Designing a minibinder against an OmpA family protein

The target is an OmpA family protein from an Actinomycetes bacterium.

Target sequence: MSSVLIKQIKRTVRFAPLSAQLDAESTQILASAAKLVPKLATQVKVRAVGYVQPSALHGNDISLSTKRAHVVVAALRDKGIEGTYSVSGRELAAQRGAEARRVDITISFTATG

Starting binder sequence: MRFRILRRFRVRVDGEERDIVVYEADGLPWALVRRGGSGRVSLVVPRRWRAWAERSRPQPDEREAREFAREVIRLLEEA

A model of the two together, with the target as the first chain:
């Protein structure tokens, strides 16, 4: 008889203004998060939500917030996290500065005992 | 990282008009769909639709587009 555990890992990485490039700190955050996913985990889902400051650049098909999330997802895939990936891009109407230059990451998975 | 638009189209699914953008990122095709509120959400195009997604066409066949959009939207709701 086995039990099922649903686990979540949540992390945030931050970006320089107008950039979707990962720096060394962000790369280390992603590497650390990837190490917490067991090799035998199932139903692995990775959700990355990218943000930008409110701007007049509305209407671009692939926004900076979405590009940031893609860069994060690509880095996690390169670290061997297999699963279902989703990417979202958002604008932070109420926030400004560094809080708007980030990607929030949730890695969810099922582990069996 | 480079992004390339493969196609975009509108299709009606369950009474609602949906804007779908199919693009390439990180060597994979992705489908971008507006998800309620202010956000747009993308996921990897399912494997069985990859060849279809990669074909360059101004407008896809309507039945194919609807079937594709239904599957993508269902998967987004499960994610």
């Amino acid at each position: 008889m086995s039990s099922v555990l649903i686990k979540q890992i949540k992390r945030t990485v931050r970006f320089a203004p107008l950039s979707a490039q990962l720096d060394a700190e962000s790369t280390q955050i992603l590497a650390s998060a990837a190490k917490l996913v067991p090799k035998l985990a199932t139903q692995v889902k990775v959700r990355a939500v990218g943000y930008v400051q409110p701007s007049a650049l509305h209407g671009n098909d692939i926004s900076l917030s979405t590009k940031r999330a893609h860069v994060v997802v690509a880095a996690l895939r390169d670290k061997g996290i297999e699963g279902t990936y989703s990417v979202s891009g958002r604008e932070l109407a109420a926030q400004r500065g560094a809080e708007a230059r980030r990607v929030d990451i949730t890695i969810s998975f099922t582990a069996t005992g | 990282m480079r992004f390339r638009i493969l196609r975009r189209f509108r299709v009606r699914v369950d009474g609602e008009e949906r804007d779908i953008v199919v693009y390439e990122a990180d060597g994979l095709p992705w489908a971008l769909v507006r998800r309620g509120g202010s956000g747009r959400v993308s996921l990897v195009v399912p494997r069985r639709w990859r060849a279809w997604a990669e074909r360059s066409r101004p407008q896809p066949d309507e039945r194919e587009a609807r079937e594709f959009a239904r599957e993508v939207i269902r998967l987004l709701e499960e994610a």

Every structure and binding effect here is a prediction model's informed guess, and none has been measured.

Is L43I+V44L an upgrade over the starting binder? Yes, it is a predicted upgrade. Both positions lie on the binder's fourth strand, where the old residues only graze target Y85. Now I43 rests on target T84, while L44 packs against target R77 and Y85 and makes a backbone hydrogen bond with Y85. Closer strand pairing probably outweighs the loss of a salt bridge between binder D26 and target R77. Both substitutions are kept.

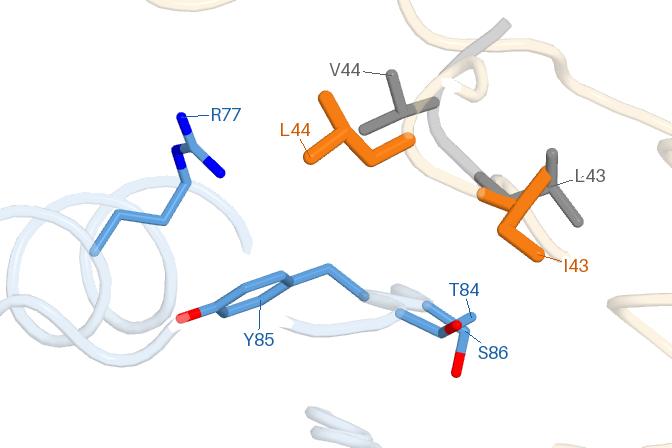
L43I+V44L beside target R77, T84, Y85 and S86, with old side chains gray, new ones orange and target residues blue. Throughout, dashed lines are the polar contacts of just the one model drawn; the text goes by what most predictions agree on, which may be fewer bonds.

Does F3Y+Y23T increase binding, decrease it or leave it unchanged? Predicted binding decreases sharply. On the binder's first strand, Y3 keeps the phenylalanine's contacts with target I62 and K67 but loses H70. On the second strand, Y23 packs on and hydrogen bonds to target H70, whereas the short threonine makes no lasting contact. Uncovering this helix histidine is a likely cost.

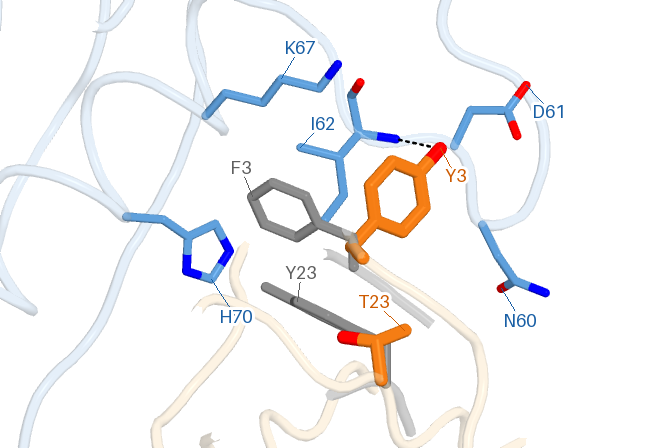
F3Y+Y23T with target I62, K67 and H70.

Is V41L+I43K favourable or unfavourable? It is predicted to be strongly unfavourable. Binder L41 reaches target S88 better than valine does, but K43 shifts from target T84 to S86, and binder L44 stops packing on target Y85. Removing two beta-branched residues, which suit strands well, may loosen the pairing.

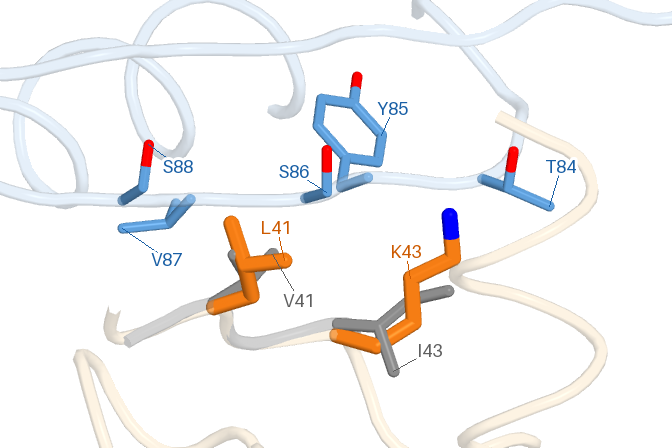
V41L+I43K along target T84 to S88.

Is E17P+D26F+L28D a stronger binder than the best design so far? Yes, it is predicted to be stronger. Binder position 17 makes no steady contact either way. In a binder loop, D26 hardly reaches target A74, but F26 lies across H70, V71 and A74 of the target helix. Nearby, D28 replaces leucine's packing on target R77 with a salt bridge. A ring on a largely nonpolar patch and an acid beside an arginine are both plausible gains. All three substitutions carry forward.

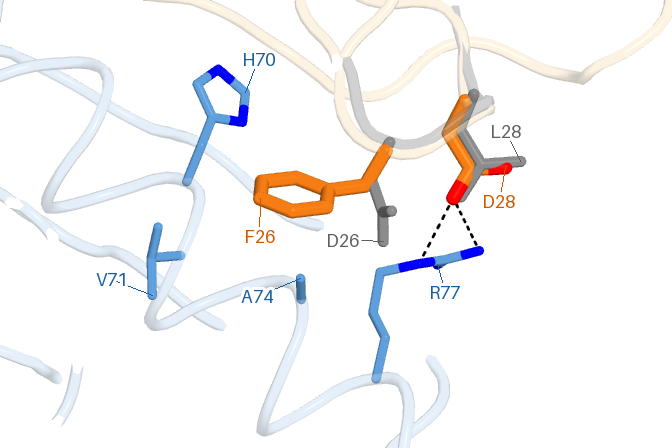
D26F+L28D with target H70, V71, A74 and R77.

Is Y23L+A25L+F26R an upgrade? No, the model predicts a large downgrade and cannot place the binder with confidence. The original binder residues all touch target H70. This variant removes two rings, enlarges the alanine and puts a charge where F26 meets target V71 and A74. Any of these could be responsible.

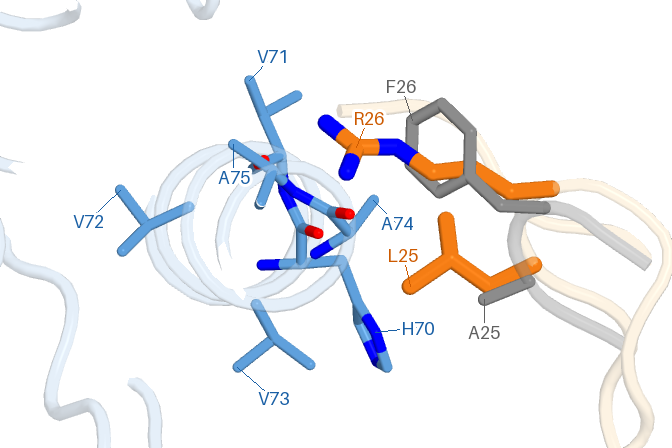
A25L+F26R near target H70, V71 and A74, with the variant overlaid on the earlier design's pose.

What does Y23F+R40E do to binding? It decreases predicted binding. Binder F23 still packs on target I62 and H70 but lacks the hydroxyl that hydrogen bonds to H70, and binder F26 also slips off that histidine. In a binder loop, R40 only brushes target S88, while E40 hydrogen bonds to target S63, T66 and the G89 backbone. These bonds, and a new one from binder S42 to target H70, apparently do not compensate.

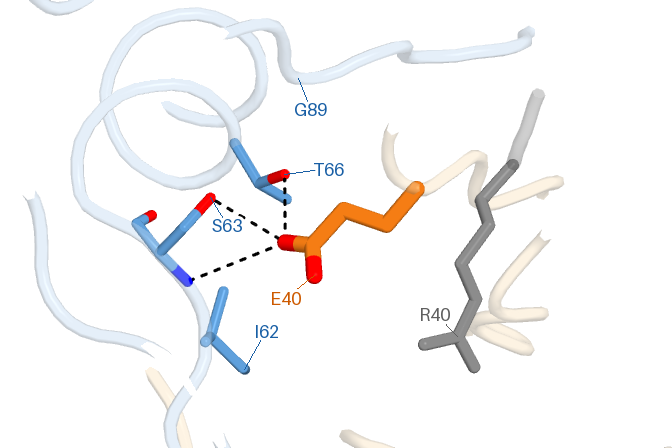
R40E with target I62, S63, T66 and G89.

Is I5V+L44V favourable for binding? No, it is unfavourable in the prediction. On the binder's first strand, I5 has no steady contact and V5 just grazes target D61. Binder V44 keeps leucine's backbone bond and packing with target Y85. The contacts do not explain the decline.

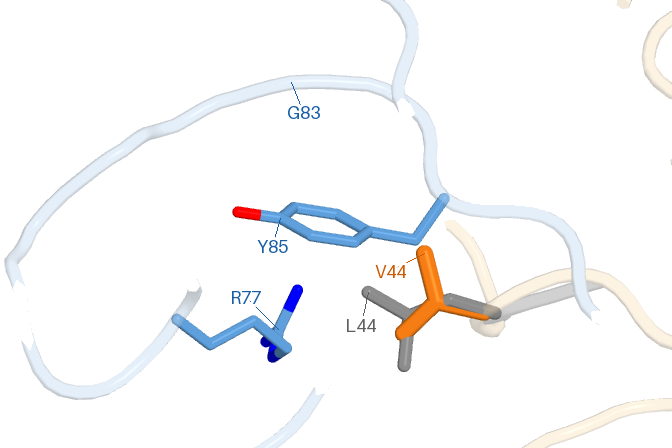
L44V with target R77, G83 and Y85.

Does M1W+Y23T+I43M make a stronger binder? No, it is predicted to be much weaker. Binder W1 gains a contact with target K67, and M43 rests on target T84 where isoleucine, in the current model, rests on S86. Binder T23 again gives up the tyrosine's hold on target I62 and H70, making it a leading suspect. Binder R50 also comes close to the like-charged target R77.

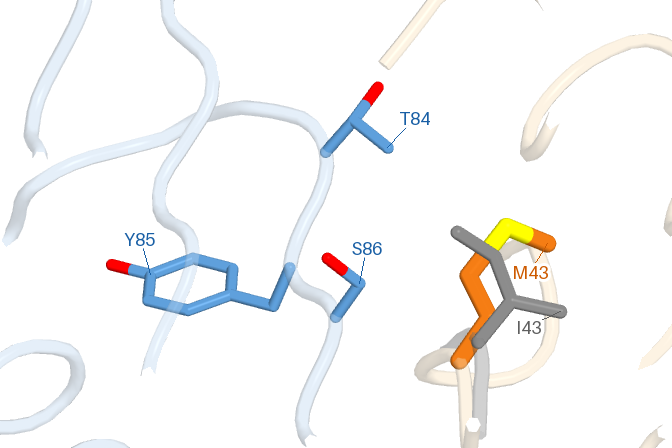
I43M with target T84, Y85 and S86.

Is Y23R+R40G an upgrade over the best design so far? No, it is a predicted downgrade. Binder R23 skims target D61 and T66 instead of engaging I62 and H70, so a long, flexible side chain seems a poor stand-in for the ring. Binder G40, like the arginine it replaces, makes only faint contact with the target strand.

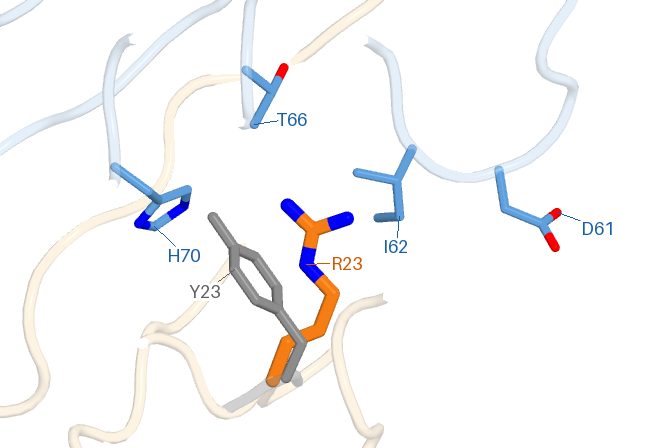
Y23R with target D61, I62, T66 and H70.

Does binding rise, fall or hold with F26T+I43H? Predicted binding falls steeply, and no reliable binding arrangement emerges. Threonine is probably too small to cover target H70, V71 and A74 as binder F26 does, while histidine puts a polar ring in place of binder I43 beside target S86. The two effects cannot be separated.

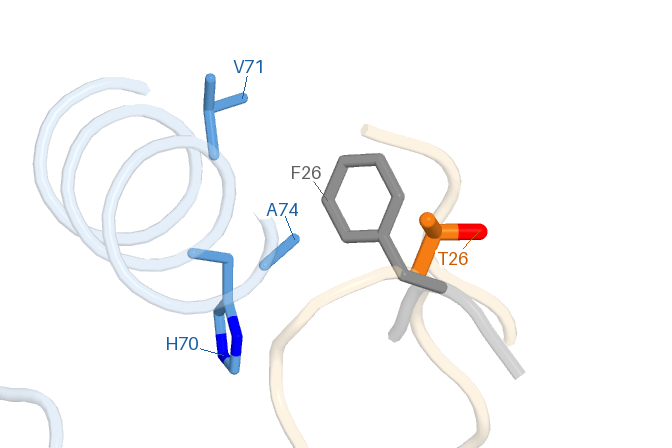
F26T near target H70, V71 and A74, with the variant overlaid on the earlier design's pose.

Is F3E+L44V favourable or unfavourable? The prediction is very unfavourable. Binder E3 still touches target I62 and K67, but it loses H70 and forms no salt bridge with the lysine. Binder V44 retains the contacts with target Y85. As with F3Y, a more polar residue at position 3 accompanies lost packing on the target histidine.

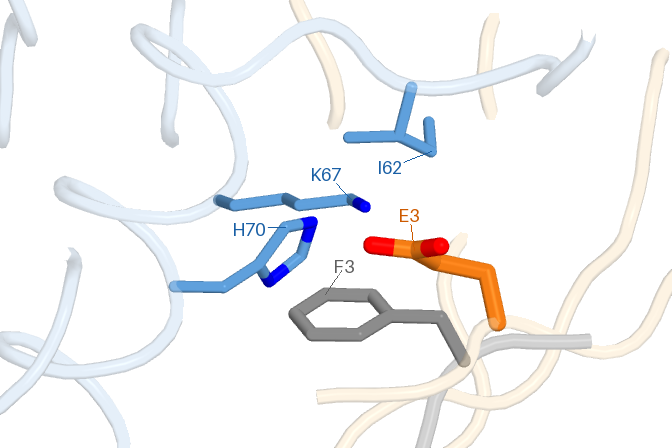
F3E with target I62, K67 and H70.

Is A25H+L44V a stronger binder? No, it is modelled as far weaker. Binder H25 touches target H70 as alanine does, but neighbouring F26 loses target H70 and V71, which suggests that the larger side chain crowds it away. Binder V44 keeps its backbone bond to target Y85 but no longer packs against it.

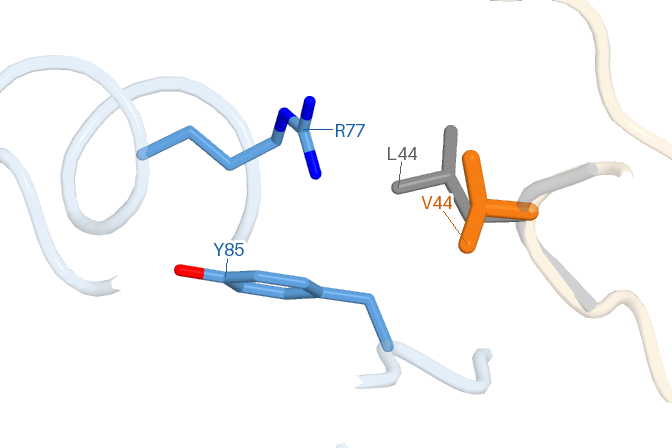
L44V beside target R77 and Y85.

Is V41S+L44V an upgrade? No, it is a large predicted downgrade. Binder S41 hydrogen bonds to target S88, which valine only brushes, and binder V44 preserves the contacts with target Y85. The contacts alone do not account for this. Valine may help hold the binder strand in shape at position 41, since the leucine variant also fares badly.

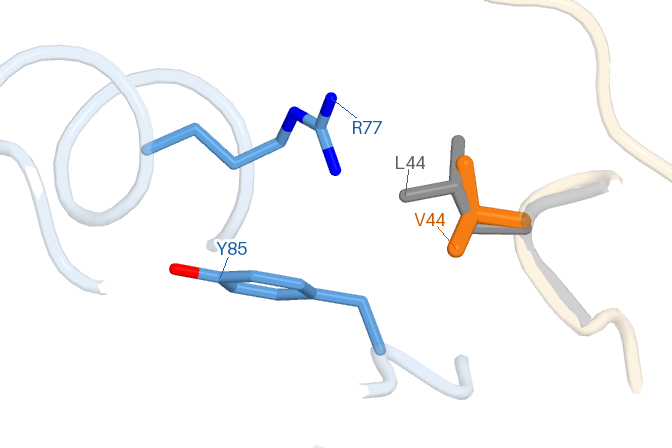
L44V next to target R77 and Y85.

How does R18Y+A79M affect binding? It increases predicted binding. Binder position 18 stays out of steady contact. At the binder's C-terminus, A79 barely reaches the target sheet, whereas M79 packs across target K45, R47, T84 and S86. Its long, flexible side chain can lie along the nonpolar stems of lysine and arginine, which is the likelier source of the gain. Both substitutions are kept, although binder R50 now sits near the like-charged target R77.

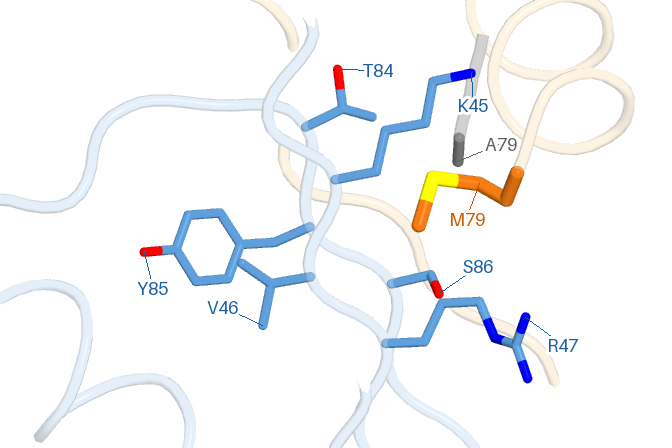
A79M with target K45, R47, T84 and S86.

Is I43K+E78D favourable for binding? No, it is predicted to be highly unfavourable. Binder D78, at the end of the second helix, keeps glutamate's backbone hydrogen bond to target K45. Binder K43 again moves from target T84 to S86, and binder M79 loses both of those residues. The lysine may be displacing the methionine.

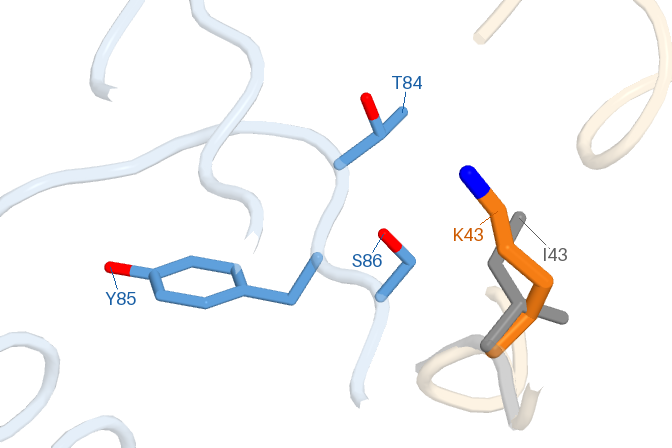
I43K with target T84, Y85 and S86.

Is S42H+L44Q a stronger binder than the best design so far? No, it is expected to be weaker. Binder H42 keeps serine's backbone bond with target V87 and adds packing on target T66 and V87. Binder Q44 holds on to target Y85 but loses leucine's packing on R77. With the backbone pairing intact, the cost may lie in a polar group at 44 or extra bulk at 42.

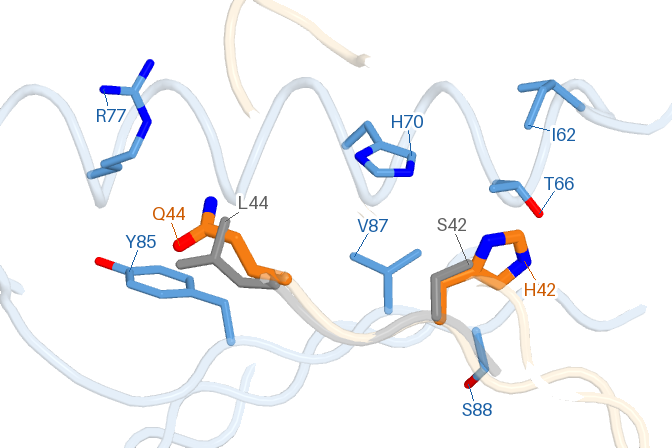
S42H+L44Q with target T66, R77, Y85 and V87.

Is Y18R+D28G+M79R an upgrade? No, it is a predicted downgrade. Binder position 18 still has no steady contact. Binder G28 gives up the salt bridge to target R77, and binder R79 loses all of methionine's packing, perhaps repelled by target K45 and R47. Binder A25 also leaves target H70.

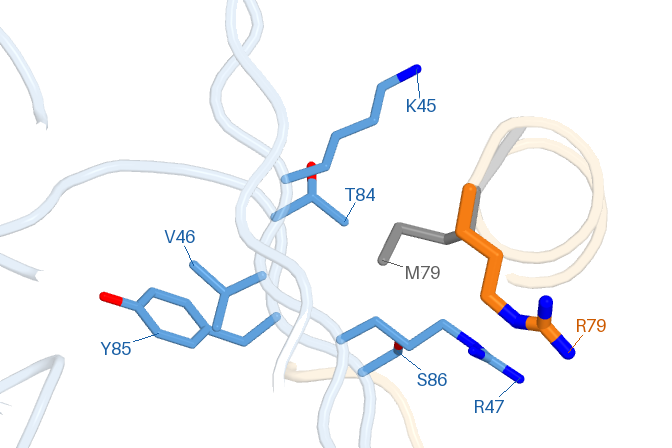
M79R with target K45, R47, T84 and S86.

The best design overall carries E17P+R18Y+D26F+L28D+L43I+V44L+A79M. It is predicted to bind far better than the starting design, with a confidently modelled interface.

Final binder sequence: MRFRILRRFRVRVDGEPYDIVVYEAFGDPWALVRRGGSGRVSILVPRRWRAWAERSRPQPDEREAREFAREVIRLLEEM

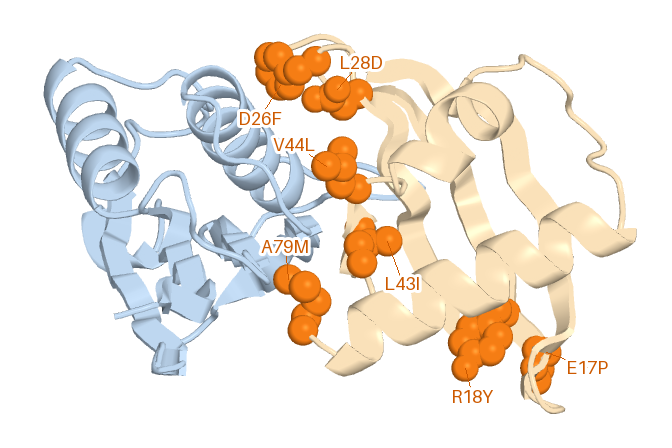
The final complex, with the target pale blue, the binder pale orange and side chains that differ from the start as orange spheres.

Because every variant combines substitutions, the preferences at single positions are inferences. On the target helix, the predictions favour aromatic cover around H70: binder F3 beside target I62 and K67, Y23 with its hydrogen bond to target H70, and F26 across target H70, V71 and A74. A small residue at binder position 25 appears to leave room for this. Binder W30, never varied, spans the target's helix and strand.

Along the target strand, the predictions favour backbone pairing from binder positions 42 and 44 to target V87 and Y85, supported by nonpolar V41, I43 and L44. They also favour methionine at binder position 79, lying over target K45, R47, T84 and S86. Complementary charges border these surfaces, with binder D28 meeting target R77 and binder R8, R34 and R40 meeting target D61.

The predictions argue against replacing the rings at binder positions 3, 23 and 26, enlarging position 25, putting polar residues at 41, 43 or 44, or placing a positive charge at 79. An added hydrogen bond or contact is no assurance of better predicted binding, especially when existing packing is lost with it.